# Fitting a nanobody to the strands and helix of ThiS

A site built from β-strands and a neighbouring helix poses a mixed chemical problem: a binder must cover greasy side chains while finding hydrogen-bond partners for the polar groups it takes out of water. Here that site belonged to the thiamine biosynthesis protein ThiS from Bacteroidota, and the binder was a 119-residue nanobody.

Target sequence: MMMIVFLNNQLINILEGSTIPVLLKTAGIEDIQGTAVAVNNIVISREVRESHVLNDQDKVLVIRAAKGG

Starting binder: QVQLVESGGGLVQAGGSLRLSCAASGSISIDDAMGWYRQAPGKQRELVAAIIGPDRTYYADSVKGRFTISRDNAKNTVYLQMNSLKPGDTAVYYCNLNKLVRGRNIEYWGQGTQVTVSS

Modelled complex:
Amino acid sequence: MMMIVFLNNQLINILEGSTIPVLLKTAGIEDIQGTAVAVNNIVISREVRESHVLNDQDKVLVIRAAKGG
Amino acid sequence: QVQLVESGGGLVQAGGSLRLSCAASGSISIDDAMGWYRQAPGKQRELVAAIIGPDRTYYADSVKGRFTISRDNAKNTVYLQMNSLKPGDTAVYYCNLNKLVRGRNIEYWGQGTQVTVSS
Repeated sequence: MMMIVFLNNQLINILEGSTIPVLLKTAGIEDIQGTAVAVNNIVISREVRESHVLNDQDKVLVIRAAKGG
Repeated sequence: QVQLVESGGGLVQAGGSLRLSCAASGSISIDDAMGWYRQAPGKQRELVAAIIGPDRTYYADSVKGRFTISRDNAKNTVYLQMNSLKPGDTAVYYCNLNKLVRGRNIEYWGQGTQVTVSS
């Protein structure tokens, strides 16, 4: 079955039971070095990220590290 | 390829109603997500409402209780009923189709329809 999640306020259609890595791949985000990920305003550590299962309507925020500026 | 064509926009006084339609040309599955975004001048585009399957819906807080999304799968059409309109609802409204194809998210967008709410 399909569900929706919100990735940086954008609706992404994805299979139920998908993990954070699957979401990022589905959305075309391949270079994750230097990123921070939060789900429903809770930061998900890199150690947990690989196995974190998403739920319908989860709000996922991905922030790339700022380039020098 | 899928093309989306919005209609039903226009000028309406505050408190009034409009119904937007989005007709899709091409293959649409019940598992596809469809929705409406809006963008006012100088602001970021925001999701207004979405529908997945026959009746699973999402609404932005700013429109809950006033807007209703629905779809007619036989006609490949999604609707946005907008009631109790406010000047702050003034924007270009875009239809969106979100498909999952070979493990990738593919989006299609309409060209938009203007909604203007006068005070």

Numbering runs sequentially along each chain, without an antibody scheme. All structures were computed, and each mutation's effect was inferred from those predictions rather than measured.

Initially, binder L47, I52 and Y58 covered the target's hydrophobic I4, F6 and L11. Binder Y37 and N98 hydrogen-bonded to the target's L11 backbone, binder N105 paired its backbone with that of target T26 in the helix, and binder R56 formed a salt bridge with target D56. Each trial was compared with the best design so far, the parent sequence.

## 1. Y58→M/G103→L

In this binder, Y58→M/G103→L was predicted to leave binding about the same. Methionine covered target I4 and F6 as tyrosine had and reached target Q57, while binder L47 lost target L11. Binder position 103 only grazed the helix either way. Neither mutation was kept.

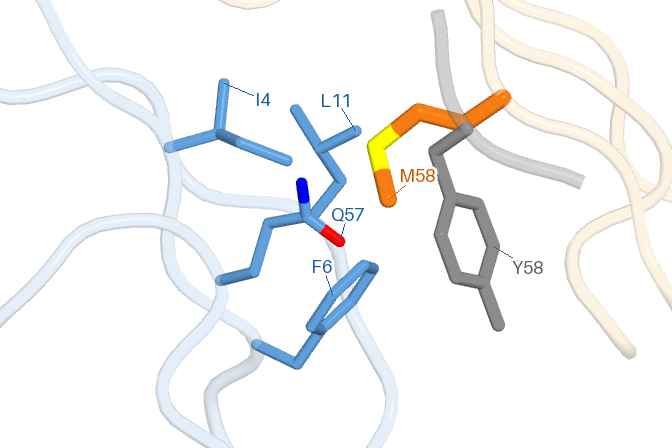
Y58→M near target I4, F6, L11 and Q57, with the old side chain gray, the new one orange and target residues blue. These views use one predicted model apiece and draw its polar contacts as dashes; the text follows the consensus of the predictions, so the two can differ.

## 2. L100→Y

The L100→Y form was modelled to grip the target about as tightly, and was set aside. The larger CDR3 side chain retained target M2 and added L15 and T26, but binder N98 lost its hydrogen bond to target L11. These changes may have cancelled out.

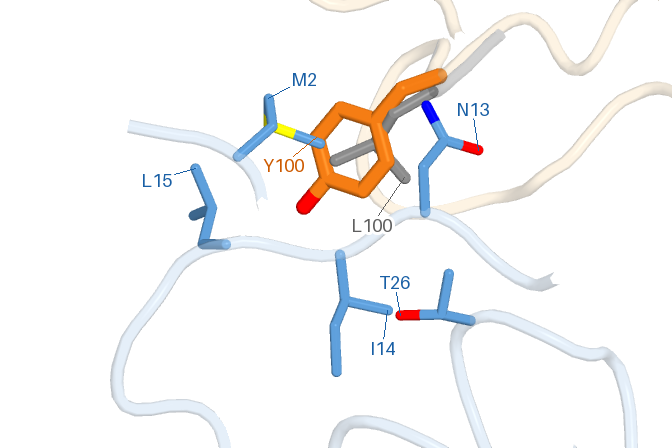
L100→Y beside target M2, L15 and T26.

## 3. R56→F/N98→G

Incorporating R56→F/N98→G was expected to reduce affinity sharply, so the parent sequence stood. The mutations removed the charge facing target D56 and the amide bonded to target L11. The complex could not be modelled reliably, and neither loss could be blamed alone.

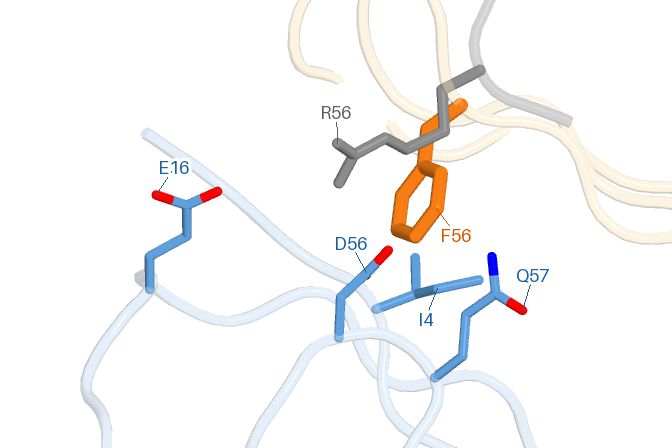
R56→F, laid onto the earlier design's pose, with target I4, E16, D56 and Q57.

## 4. N98→Y/L100→S/R104→P

Against the parent sequence, the predicted outcome for N98→Y/L100→S/R104→P was a loss. These CDR3 residues had together touched target M2, L11, N13 and T26. Proline might have distorted the loop, but the variant's placement was too uncertain to tell. It was discarded.

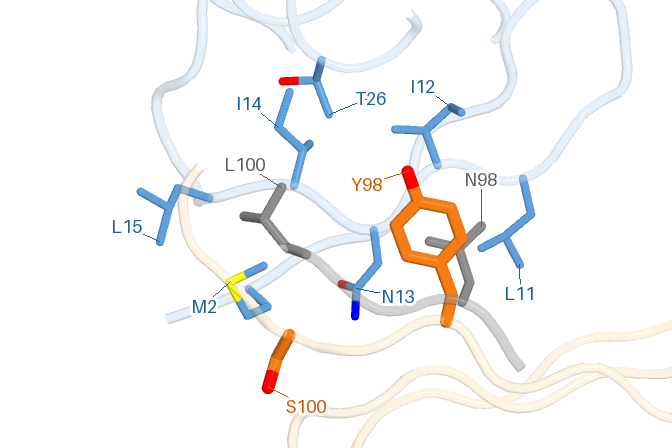
N98→Y/L100→S near target M2, L11, N13 and T26.

## 5. N96→R

Given N96→R, binding was expected to improve, and the mutation was carried forward. At the base of CDR3, asparagine had made no steady contact, whereas arginine hydrogen-bonded to the target's L11 backbone. Binder N98 switched its hydrogen bond from that backbone to target N13. Arginine's length probably helped by bringing a donor within reach of the strand.

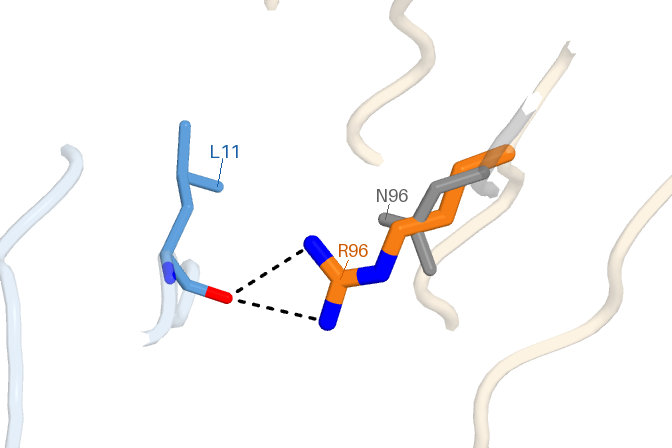
N96→R beside target L11.

## 6. G103→A/N105→F

In this binder, G103→A/N105→F reduced predicted binding and was dropped. Both CDR3 positions had made backbone hydrogen bonds to target T26 in the parent sequence, and both bonds disappeared. Phenylalanine lay against target Q10 and T26, apparently too little compensation.

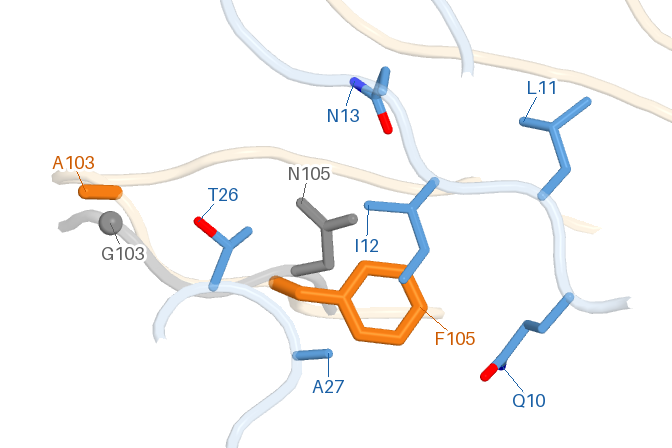
G103→A/N105→F near target Q10, I12, T26 and A27.

## 7. I52→L

The I52→L form was predicted to hold the target about as tightly, and was not retained. Leucine preserved this CDR2 position's contacts with target M2 and I4 and added M3, suggesting that either aliphatic shape suited the surface.

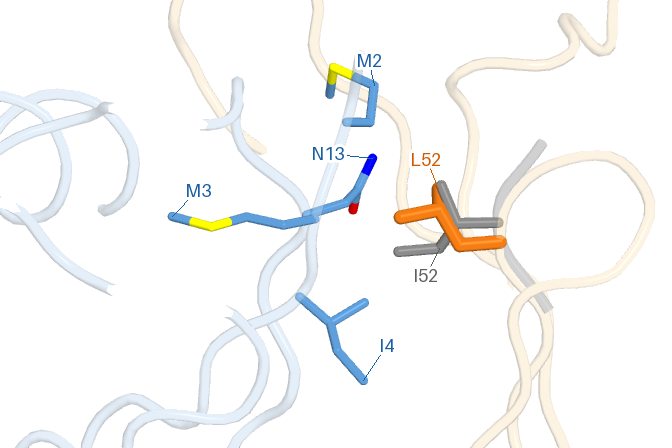
I52→L with target M2, M3, I4 and N13.

## 8. D31→L/Y58→L/N105→S

Incorporating D31→L/Y58→L/N105→S lowered the expected affinity, leaving the parent sequence in place. Binder position 31 lost target M2, and position 58 lost target I4 while keeping F6. Serine preserved the backbone bond to target T26. Binder R56 also lost the partners it had in this parent, the target's M2 backbone and E16, so no single cause stood out.

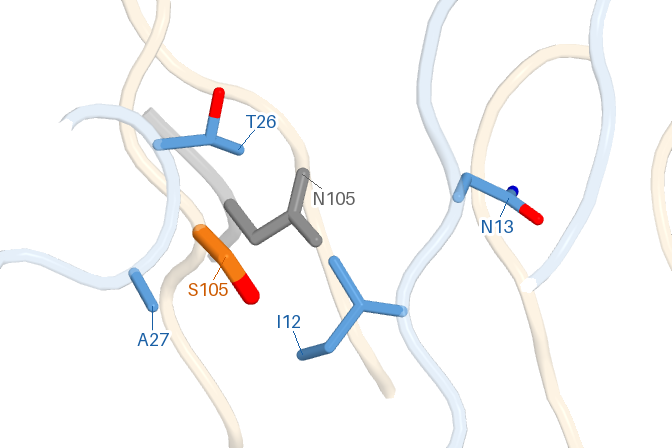
N105→S with target I12, N13, T26 and A27.

## 9. L100→I/N105→L

Relative to the parent sequence, L100→I/N105→L gave a computed gain in binding, and both mutations were kept. At binder position 100, glancing contacts gave way to isoleucine resting against target N13. Binder L105 maintained the backbone bond to target T26, and binder N98 regained its bond to target L11. The pair may have seated CDR3 better, though their contributions were not separated.

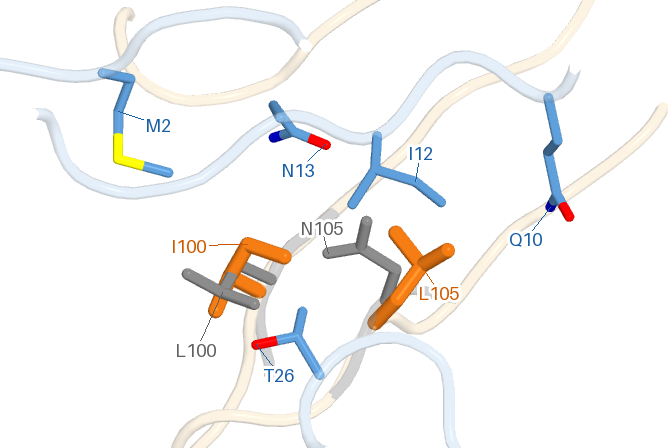
L100→I/N105→L near target M2, I12, N13 and T26.

## 10. D31→E/A33→P

Given D31→E/A33→P, modelled binding was essentially unaltered, and neither CDR1 mutation was kept. Proline added contact with target L11, while glutamate gave up target M2 and the backbone bond to target N13. Binder R56 regained target D56. The rearrangement seemed an even trade.

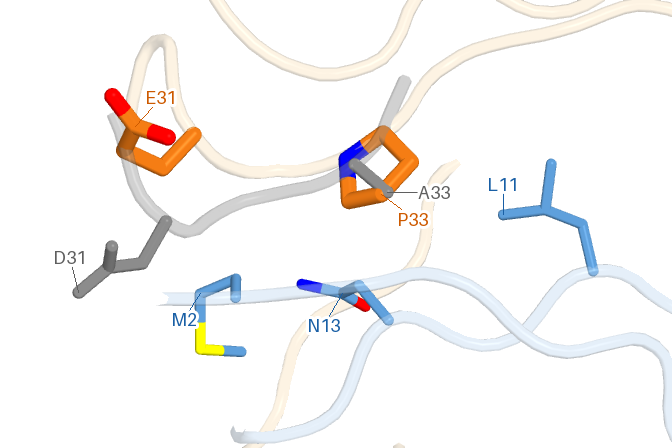
D31→E/A33→P beside target M2, L11 and N13.

## 11. M34→I

In this binder, M34→I boosted predicted binding and joined the parent sequence. Neither residue touched the target steadily, so contacts did not explain the gain. This CDR1 position usually points into a nanobody's core, where isoleucine might have steadied the fold.

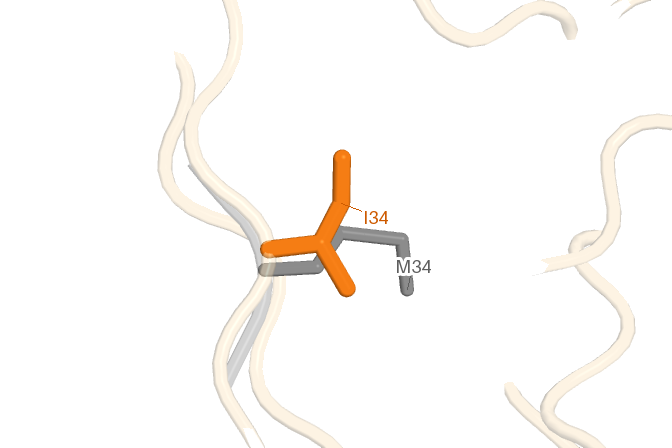
M34→I, with no target residue close enough to draw.

## 12. T57→L/K99→F/R102→Y

The T57→L/K99→F/R102→Y form was predicted to grip more tightly, and all three mutations were adopted. None of these positions had a steady target contact before or after. Elsewhere, binder Y37 gained target Q10 and a bond to the L11 backbone, and binder I52 reached target L11, while CDR1 released target M2 and N13. The benefit was plausibly indirect, through a shift in how the binder sat.

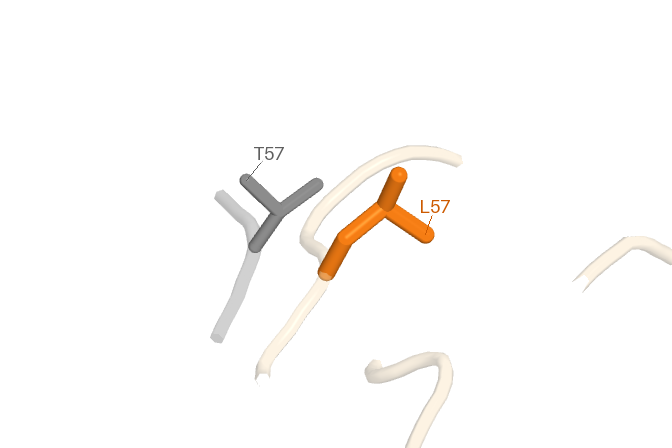
T57→L, with no target residue near enough to show.

## 13. V101→R/E107→N

Incorporating V101→R/E107→N raised the expected affinity, and the pair was carried forward. Binder E107 had only brushed target Q10, and neither new residue made a steady contact. Binder L105 now reached target A27, hinting at an adjustment of CDR3, but the cause remained unclear.

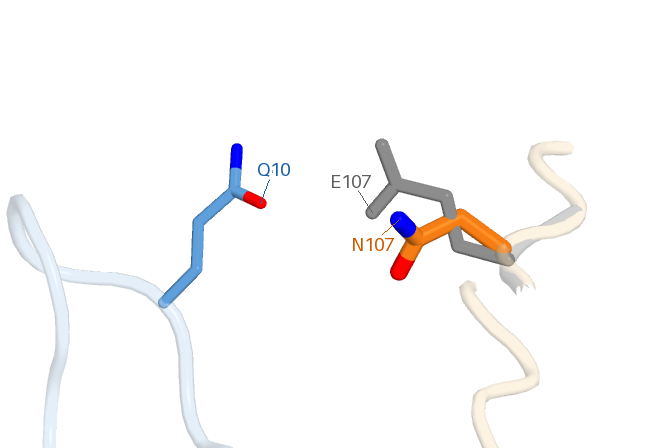
E107→N beside target Q10.

## 14. R56→Y

Compared with the parent sequence, R56→Y brought a large predicted loss of binding and was rejected. Tyrosine still touched target I4 and hydrogen-bonded to target D56 and Q57, but the salt bridge was gone, and binder L105 lost target A27. This lone mutation suggested that neutral hydrogen bonds could not replace a positive charge facing the target's carboxylate, consistent with trial 3.

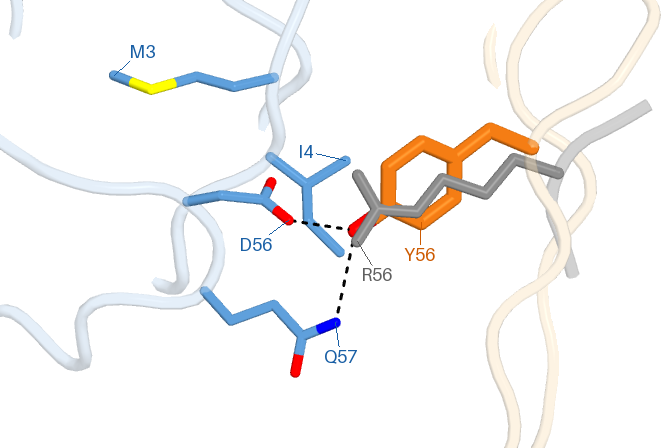
R56→Y with target M3, I4, D56 and Q57.

## 15. R56→I/L105→Q

Given R56→I/L105→Q, expected binding was greatly diminished, and the parent sequence stayed. Isoleucine could not form the salt bridge to target D56, and polar glutamine replaced a leucine that had lain against target I12, T26 and A27. Either could have mattered, but no dependable arrangement emerged to inspect.

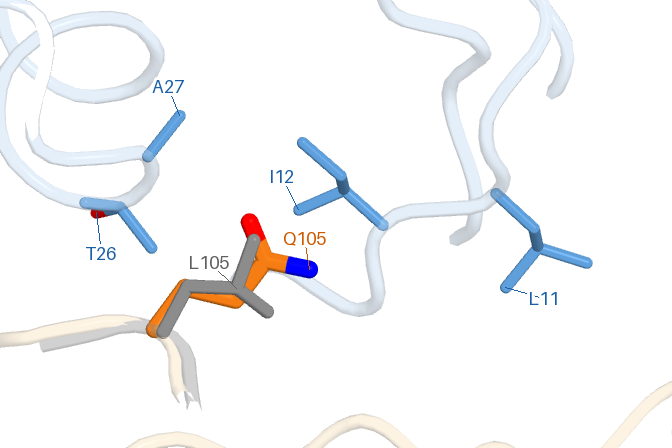
L105→Q near target L11, I12, T26 and A27.

## 16. Y58→F/R96→M/L105→H

In this binder, Y58→F/R96→M/L105→H strongly reduced predicted binding and was discarded. The mutations altered the residue covering target F6, removed a donor to the target's L11 backbone, and replaced the leucine against the helix. The lost donor was a reasonable suspect given trial 5, but the new contacts could not be established.

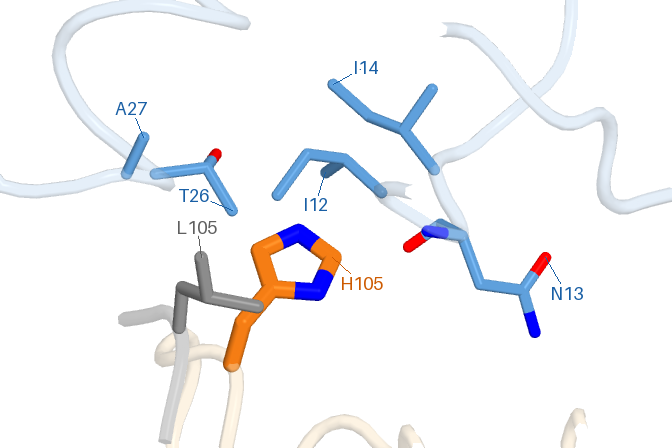
L105→H near target I12, I14, T26 and A27.

## What this target wants

The best design came from trial 13, and its predicted binding was far better than the start's. It carried M34→I/T57→L/N96→R/K99→F/L100→I/V101→R/R102→Y/N105→L/E107→N.

Final binder: QVQLVESGGGLVQAGGSLRLSCAASGSISIDDAIGWYRQAPGKQRELVAAIIGPDRLYYADSVKGRFTISRDNAKNTVYLQMNSLKPGDTAVYYCRLNFIRYGRLINYWGQGTQVTVSS

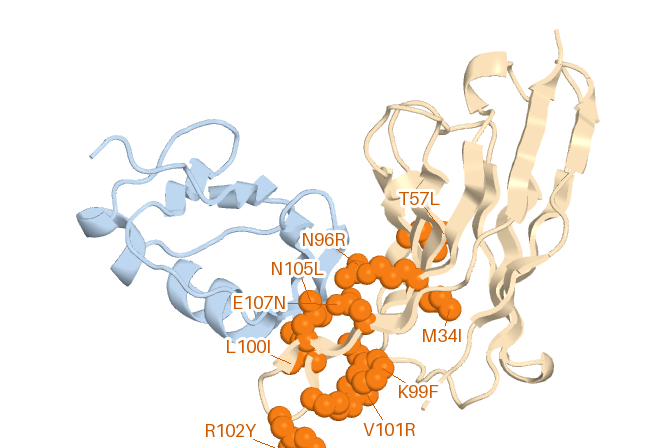
The final complex, with the target pale blue, the binder pale orange and side chains that differ from the start as orange spheres.

The predictions favored two binder arginines: R96 to reach the target's L11 backbone alongside binder Y37, and R56 to pair with target D56. Around them, the confidently modelled interface used binder L47, I52 and Y58 as hydrophobic cover for target I4, F6 and L11, with leucine tolerated at 52 and methionine at 58 in earlier parents.

Toward the helix, the favored design had medium-sized aliphatic side chains: binder I100 against target I14 and T26, and binder L105 against target I12, T26 and A27, with its backbone bonded to T26. Away from direct contact, the predictions also preferred isoleucine at binder position 34.

They argued most clearly against removing the charge at binder position 56. Replacing binder R96 or N98, or putting phenylalanine, histidine, glutamine or serine at 105, also accompanied predicted losses, although those mutations were only tried alongside others.